Target, ribonuclease VapC from an Acidobacteriota bacterium (possibly a single domain of it): MRTCLVDTGPFVSYLDREDTTHVDVADFLNNFKGRLTTTGAVIGEVMYFISELPYGPVSFAEFLIASQTHIVPLTASREVLSAAELMHRYRDTPMDFADATLVLLSEQTGTTEILTLDRRGFSTYRTAKGKAFSLVLR

Starting minibinder: GLTPEERELERRIEALVAFFRKLAELVEEAGLEDFAEFHRSLAEQVERLGPKNARFLEILEDIARRYGSPEEAVERMKEIAR

Predicted starting complex, target first:
Amino acid sequence: MRTCLVDTGPFVSYLDREDTTHVDVADFLNNFKGRLTTTGAVIGEVMYFISELPYGPVSFAEFLIASQTHIVPLTASREVLSAAELMHRYRDTPMDFADATLVLLSEQTGTTEILTLDRRGFSTYRTAKGKAFSLVLR
Amino acid sequence: GLTPEERELERRIEALVAFFRKLAELVEEAGLEDFAEFHRSLAEQVERLGPKNARFLEILEDIARRYGSPEEAVERMKEIAR
């Protein structure tokens, strides 16, 4: 079964139909047959950005249930330390915490396919084994 | 009378309300009272606010299609409540 990591941008874009990338993101999500996976930090970031949208948080919760998105917390102190080390390594990009947790999730699962709007960032990041991410949006 | 566009909007709202009310009923039968209250509230909000917010109706319609049916949705909610 094909697995795809999901970043903050696509979730926000999906929930905001007026977003310029909404159509491309919705098309991918509606046609993707595999497992979506993401991190707790991404969830928190999405909830922050969509709080001002009417029904934003409710719609996001419903989407996560309906899509059966697998959410990996990555909240142990050791994982937070690993994320901080990544953020330092990529401080000039810069990498934020949610991005770092997606890199850690890739390392834990072997998954490198990612739905993201941050092409520059995720074209740059590498896993500990040196693997590049495969960006599923053009 | 209503325009064709207004009549279509009413049908869309009615369909979503029916979906989430049926879902609330099924999750209540499954013993998931918090999910039941949540979905009853969502159905009420769709009925009251849906005419004013076509963007969120479209998103909720996409989500309902992804569930497939209220029966399929309750099975997913049982899994997360486990």

All structures were computed, and every statement about binding was derived from those models rather than from measurement.

## Mutant 1: L42H/F56I

The starting design served as the first template. Its L42, in helix 2, rested against target V58 and E62, while F56, in helix 3, covered target L53, P54, Y55, G56 and S59. When L42H/F56I was set against the template, its predicted binding was inferior. The mutant could not be placed reliably on the target. A polar ring beside V58 or the loss of a broad aromatic surface might have been responsible, but the two were not separated.

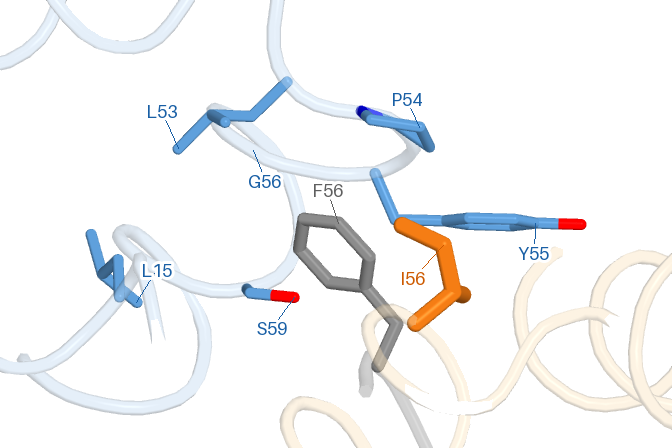
F56I overlaid on the template pose near target P54, Y55 and S59, with the old side chain in gray, the new one in orange and target residues in blue. These views use one predicted model apiece and draw its polar contacts as dashes; the text follows the consensus of the predictions, so the two can differ.

## Mutant 2: L49E/I63W

Binder L49, in a loop, touched target Y55, and I63, in helix 3, sat against target S59, E62 and F63. With L49E/I63W, modelled binding came out weaker than for the template. No dependable binding mode emerged. Either a charge against the Y55 ring or added bulk at binder position 63 could have been at fault.

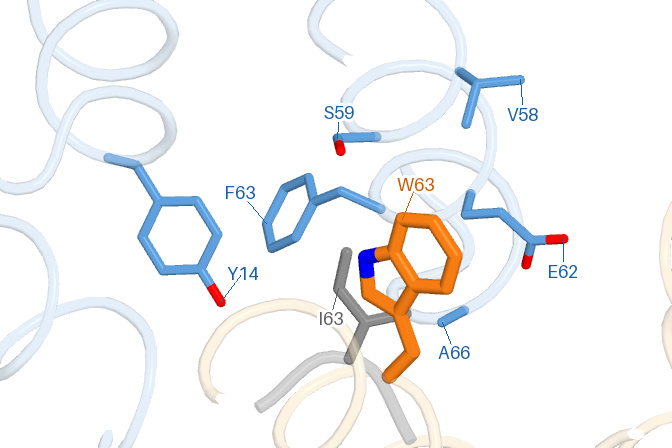
I63W near target S59, E62 and F63.

## Mutant 3: I63W

The same isoleucine, facing target S59, E62 and F63, was now replaced on its own. Following I63W, predicted binding was reduced. The complex was again uncertain, so this mutation did harm without L49E. The indole was probably too large for the space against the target helix.

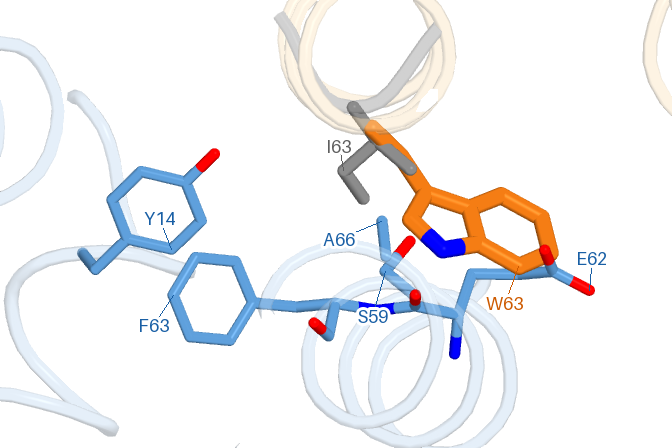
I63W overlaid on the template pose beside target Y14, E62 and F63.

## Mutant 4: H39F

Binder H39, in helix 2, formed a hydrogen bond with target E62. The modelled interaction was undermined by H39F. No reliable placement was obtained. Phenylalanine retains a ring but cannot donate a hydrogen bond, which likely deprived the carboxylate of a partner.

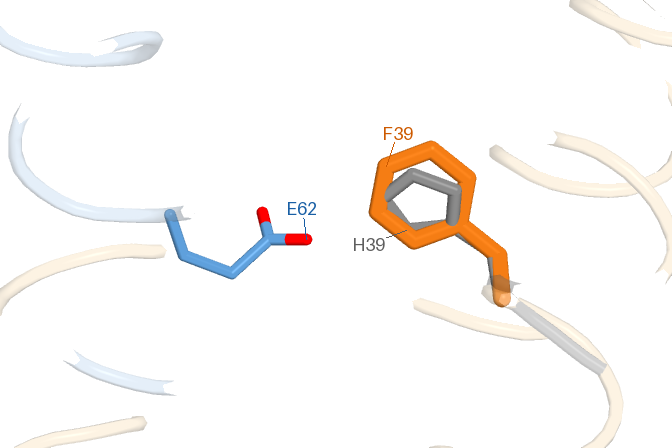
H39F overlaid on the template pose beside target E62.

## Mutant 5: I63Y

Tyrosine replaced the binder isoleucine that contacted target S59, E62 and F63. The affinity of I63Y was estimated to be lower than that of the template. Its position on the target was poorly defined. As with tryptophan, a large, flat ring seemed ill suited to a site that accommodated a compact, branched side chain.

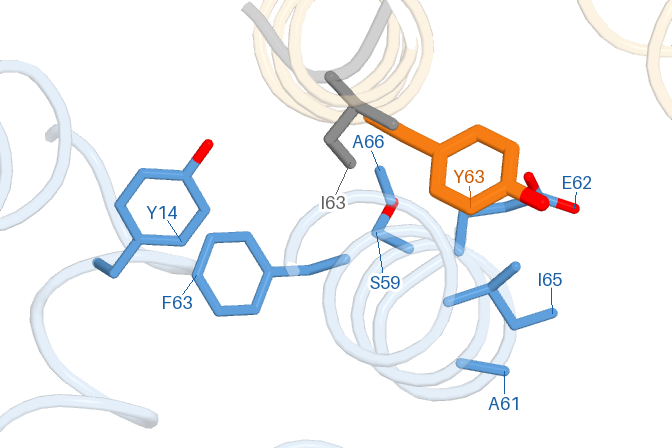
I63Y overlaid on the template pose near target S59, E62 and F63.

## Mutant 6: Q45R

Binder Q45, in helix 2, lay against target Y55 and was joined to it by a backbone hydrogen bond. Compared with the template, Q45R was predicted to bind less well. The model gave no trustworthy arrangement. Arginine is longer, charged and lacks a side-chain acceptor, so it may not have reproduced the fit of the amide.

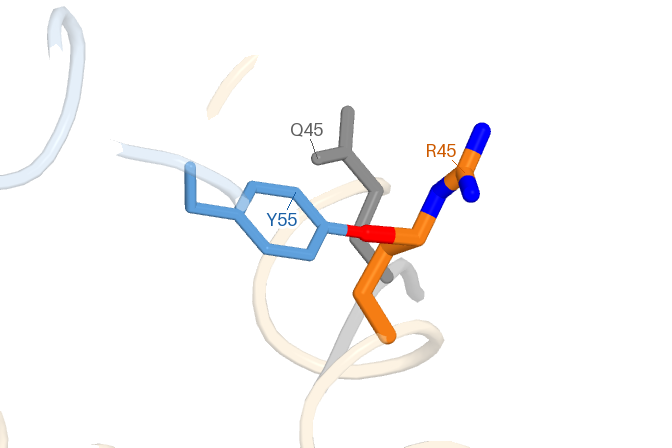
Q45R beside target Y55.

## Mutant 7: D62F/I63K

In binder helix 3, D62 only grazed target Y14, while I63 met target S59, E62 and F63. With D62F/I63K, computed binding came out weaker than for the template. The docking was unresolved. Burying a lysine could have been costly despite the nearby target E62, although the new phenylalanine may also have contributed.

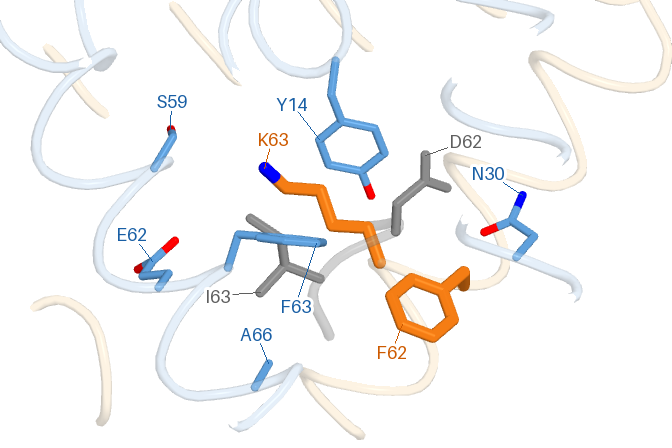
D62F/I63K near target Y14, N30, E62 and F63.

## Mutant 8: R55V/Y67R

Binder R55, in helix 3, formed a salt bridge with target D16 and touched R17 and E18. Further along that helix, Y67 hydrogen-bonded to target E62 and leaned on I65 and A66. Following R55V/Y67R, predicted binding was reduced. No credible complex was produced, and neither mutation could be singled out.

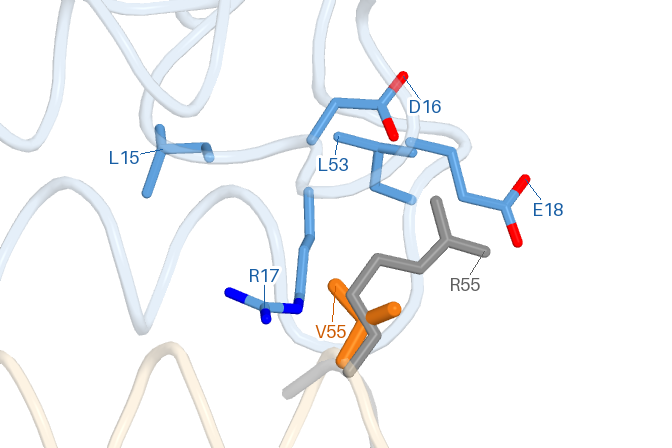
R55V overlaid on the template pose near target D16, R17 and E18.

## Mutant 9: F56Q

Binder F56 spanned target L53 through G56 and also reached S59. The modelled interaction was essentially undisturbed by F56Q. The glutamine kept contact with target Y55 and added a hydrogen bond to S59, which plausibly offset the lost aromatic surface. The mutation was not adopted at this stage.

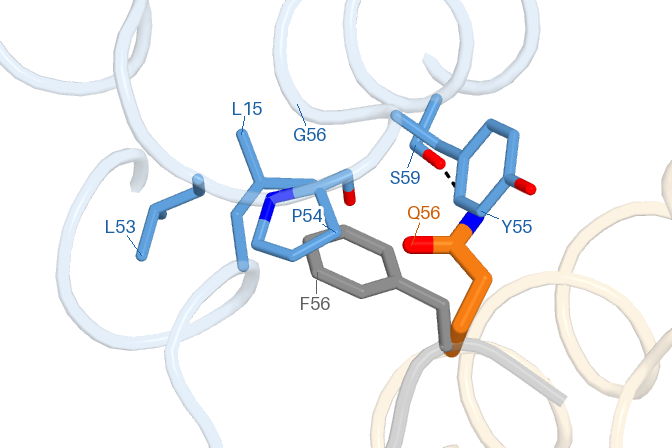
F56Q near target P54, Y55 and S59.

## Mutant 10: I59V

Binder I59, in helix 3, contacted target L15. The affinity of I59V was estimated to be close to that of the template. Valine merely brushed target Y14 and L15, suggesting that the extra methyl group of isoleucine contributed little here. The template was retained.

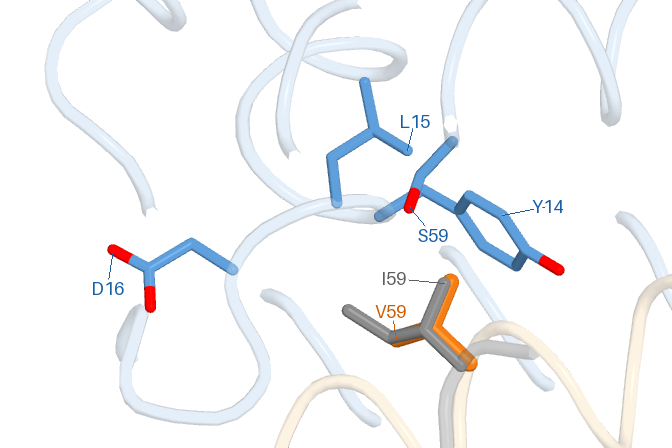
I59V near target Y14 and L15.

## Mutant 11: H39Y/Q45M

Binder H39 hydrogen-bonded to target E62, and Q45 engaged target Y55. Set against the template, H39Y/Q45M showed inferior predicted binding. Its placement was unreliable. Tyrosine moves the donor farther out and methionine lacks the amide, so either mutation might have disrupted a polar contact.

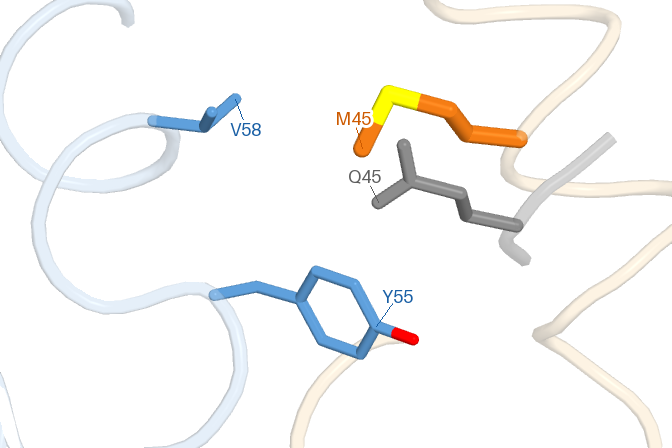
Q45M near target Y55 and V58.

## Mutant 12: R66I

Binder R66, in helix 3, hydrogen-bonded to target N30 and the L29 backbone, and lay across target F63, A66 and S67. With R66I, modelled binding came out stronger than for the template. Isoleucine nestled against target N30, F63 and A66, while binder D62 gained contact and a hydrogen bond with N30. A shorter nonpolar residue probably suited the F63/A66 patch and left N30 available to the aspartate. This mutant became the template.

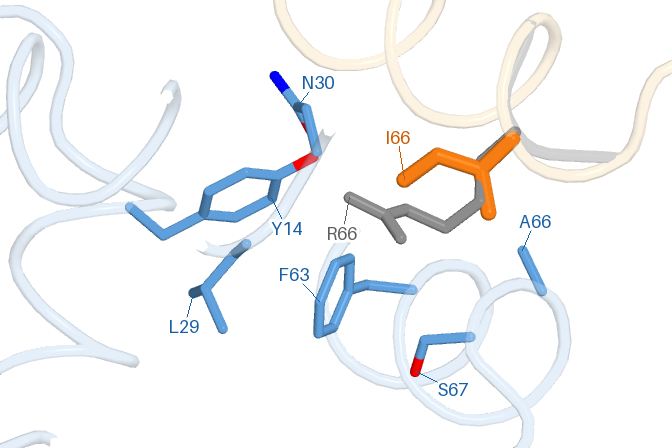
R66I near target N30, F63 and A66.

## Mutant 13: F20R

Binder F20, in helix 1, abutted target E62. Following F20R, predicted binding was sharply reduced. The arginine formed a salt bridge with E62, and binder D62 formed another with target R17. However, binder H39 and L42 lost their interactions with E62, and D62 lost its hydrogen bond to target N30. The new charge apparently displaced better-suited partners, and removing the ring may also have loosened the binder core.

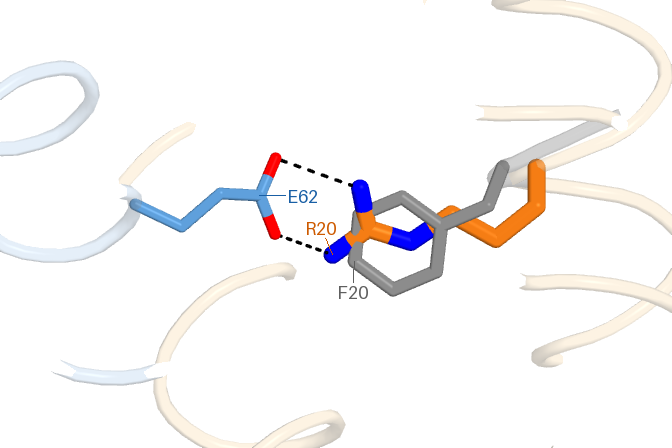
F20R beside target E62.

## Mutant 14: F38M

In the current template, F38 of helix 2 rested on target V58. F38M undermined the computed interaction. Methionine no longer contacted V58 and scarcely reached target E62. The rigid ring likely filled this nonpolar edge better than a flexible chain.

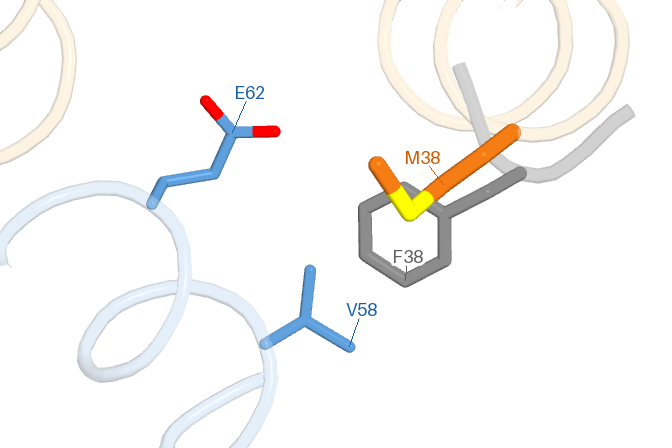
F38M near target V58 and E62.

## Mutant 15: R55G

By this stage, binder R55 lay against target R17 without its earlier salt bridge to D16. The affinity of R55G was estimated to be far higher than that of the template. Glycine made only marginal contact with R17, so new contacts did not explain the gain. Relief of crowding or of repulsion between the arginines was plausible, and the earlier valine at this position had been confounded by Y67R. R55G was carried into the template.

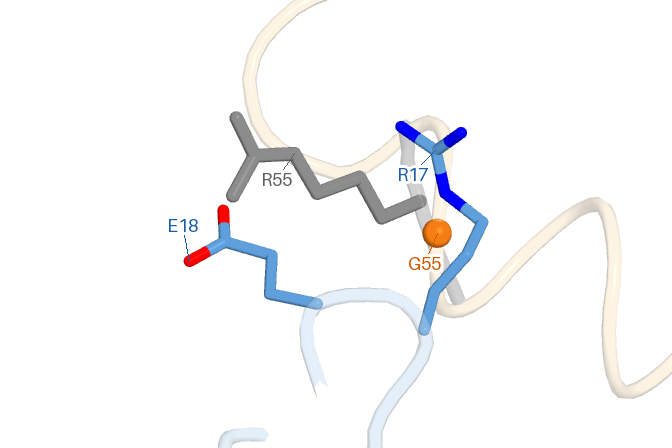
R55G near target R17 and E18.

## Mutant 16: S41L/F56Q

Binder S41, in helix 2, had no persistent target contact, and F56 now rested only on target Y55. Against the template, S41L/F56Q was predicted to be the superior binder. Q56 kept the Y55 contact and hydrogen-bonded to target S59, whereas L41 still did not engage the target. Binder I59, L60 and I63 gained contacts with target H22, S59 and Y14, respectively, suggesting a closer seating of helix 3. F56Q alone had been neutral in an earlier background, so the gain could not be assigned to either mutation. Both entered the template.

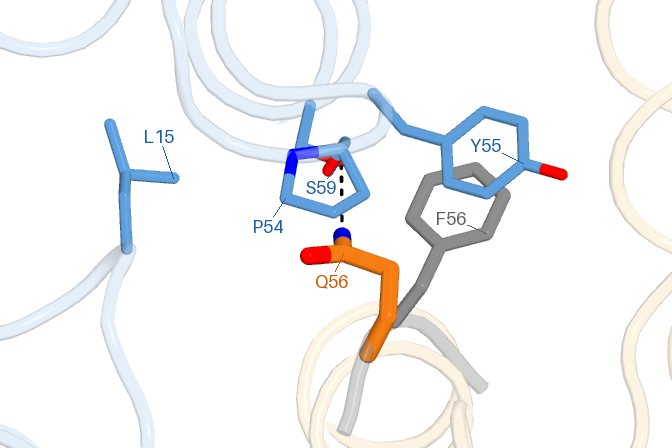
F56Q near target Y55 and S59.

## Mutant 17: Q56N

Binder Q56 touched target Y55 and hydrogen-bonded to S59. With Q56N, modelled binding came out weaker than for the template. Asparagine contacted target P54 and Y55 but lacked the hydrogen bond, and binder I59 and I63 lost target H22 and Y14. The shorter amide probably could not reach S59, yet offered too little surface to compensate as phenylalanine might.

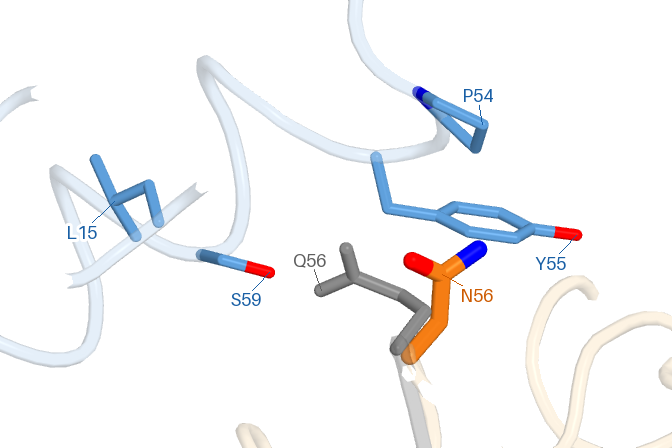
Q56N near target P54, Y55 and S59.

## Mutant 18: D62I

Binder D62 sat against target N30 and hydrogen-bonded to it. Following D62I, predicted binding was greatly reduced. Isoleucine contacted target Y14 instead. Binder F38 gained target A61 and E62, but L49, I59 and L60 lost target Y55, H22 and S59, respectively. The aspartate had likely helped hold helix 3 in register.

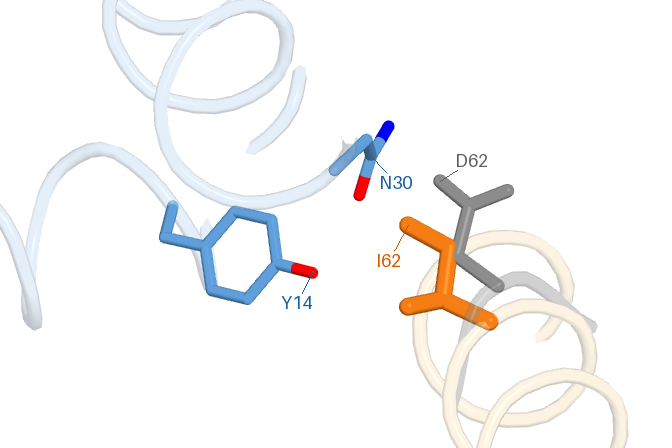
D62I near target Y14 and N30.

## Mutant 19: I80V

Binder I80, in helix 4, lay against target I65. The computed interaction was largely undisturbed by I80V. Valine preserved that contact, so a smaller branched residue seemed sufficient. Binder I63 gained target S59, while F20 and Y67 no longer pressed against target E62 and M77 lost I65. The template was kept.

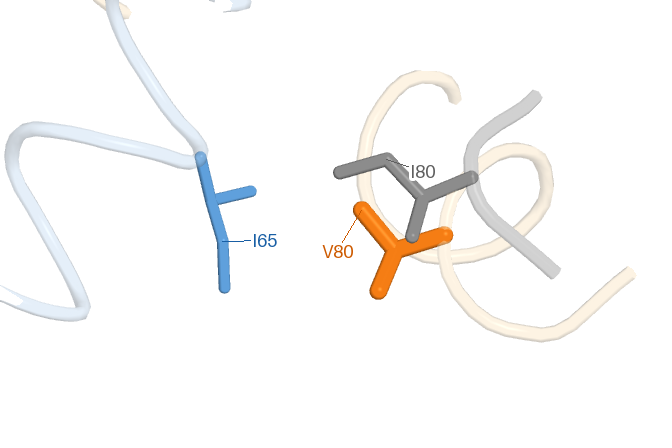
I80V beside target I65.

## Final design and target preferences

The best design was mutant 16, carrying S41L/R55G/F56Q/R66I. It was predicted to bind far better than the starting design, and its interface was modelled with confidence.

Final sequence: GLTPEERELERRIEALVAFFRKLAELVEEAGLEDFAEFHRLLAEQVERLGPKNAGQLEILEDIARIYGSPEEAVERMKEIAR

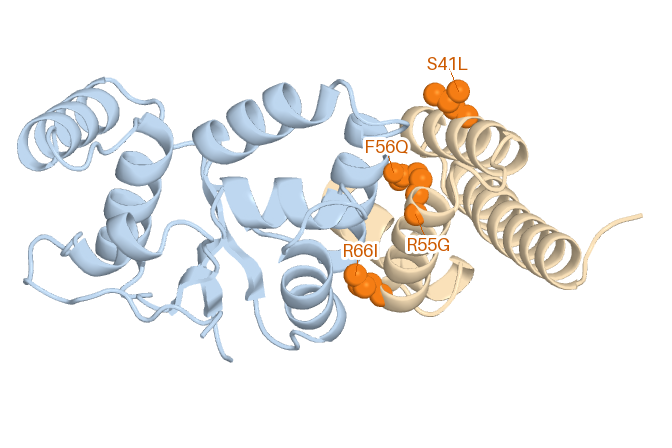
The final complex, with the target in pale blue, the binder in pale orange and side chains that differ from the start as orange spheres.

The predictions favored a binder that covered the target helix from V58 to A66 with closely fitted side chains. Binder F38 and L42 covered V58, I63 and I66 covered F63, and Y67, M77 and I80 covered I65. Target E62 was best served by hydrogen bonds from binder H39 and Y67, with F20 and L42 alongside.

At the margins, the models favored aspartate at binder position 62 for target N30, and glutamines at 45 and 56 for target Y55 and S59, although phenylalanine at 56 had done as well as glutamine in an earlier template. Beside target R17, glycine at binder position 55 was strongly preferred to arginine. Valine was tolerated at 59 and 80.

The predictions argued against large aromatics at binder position 63, arginine at 20 or 45, methionine at 38, asparagine at 56, and nonpolar replacements for H39 or D62. Above all, they favored preserving the existing contacts around target E62 over adding a salt bridge to it.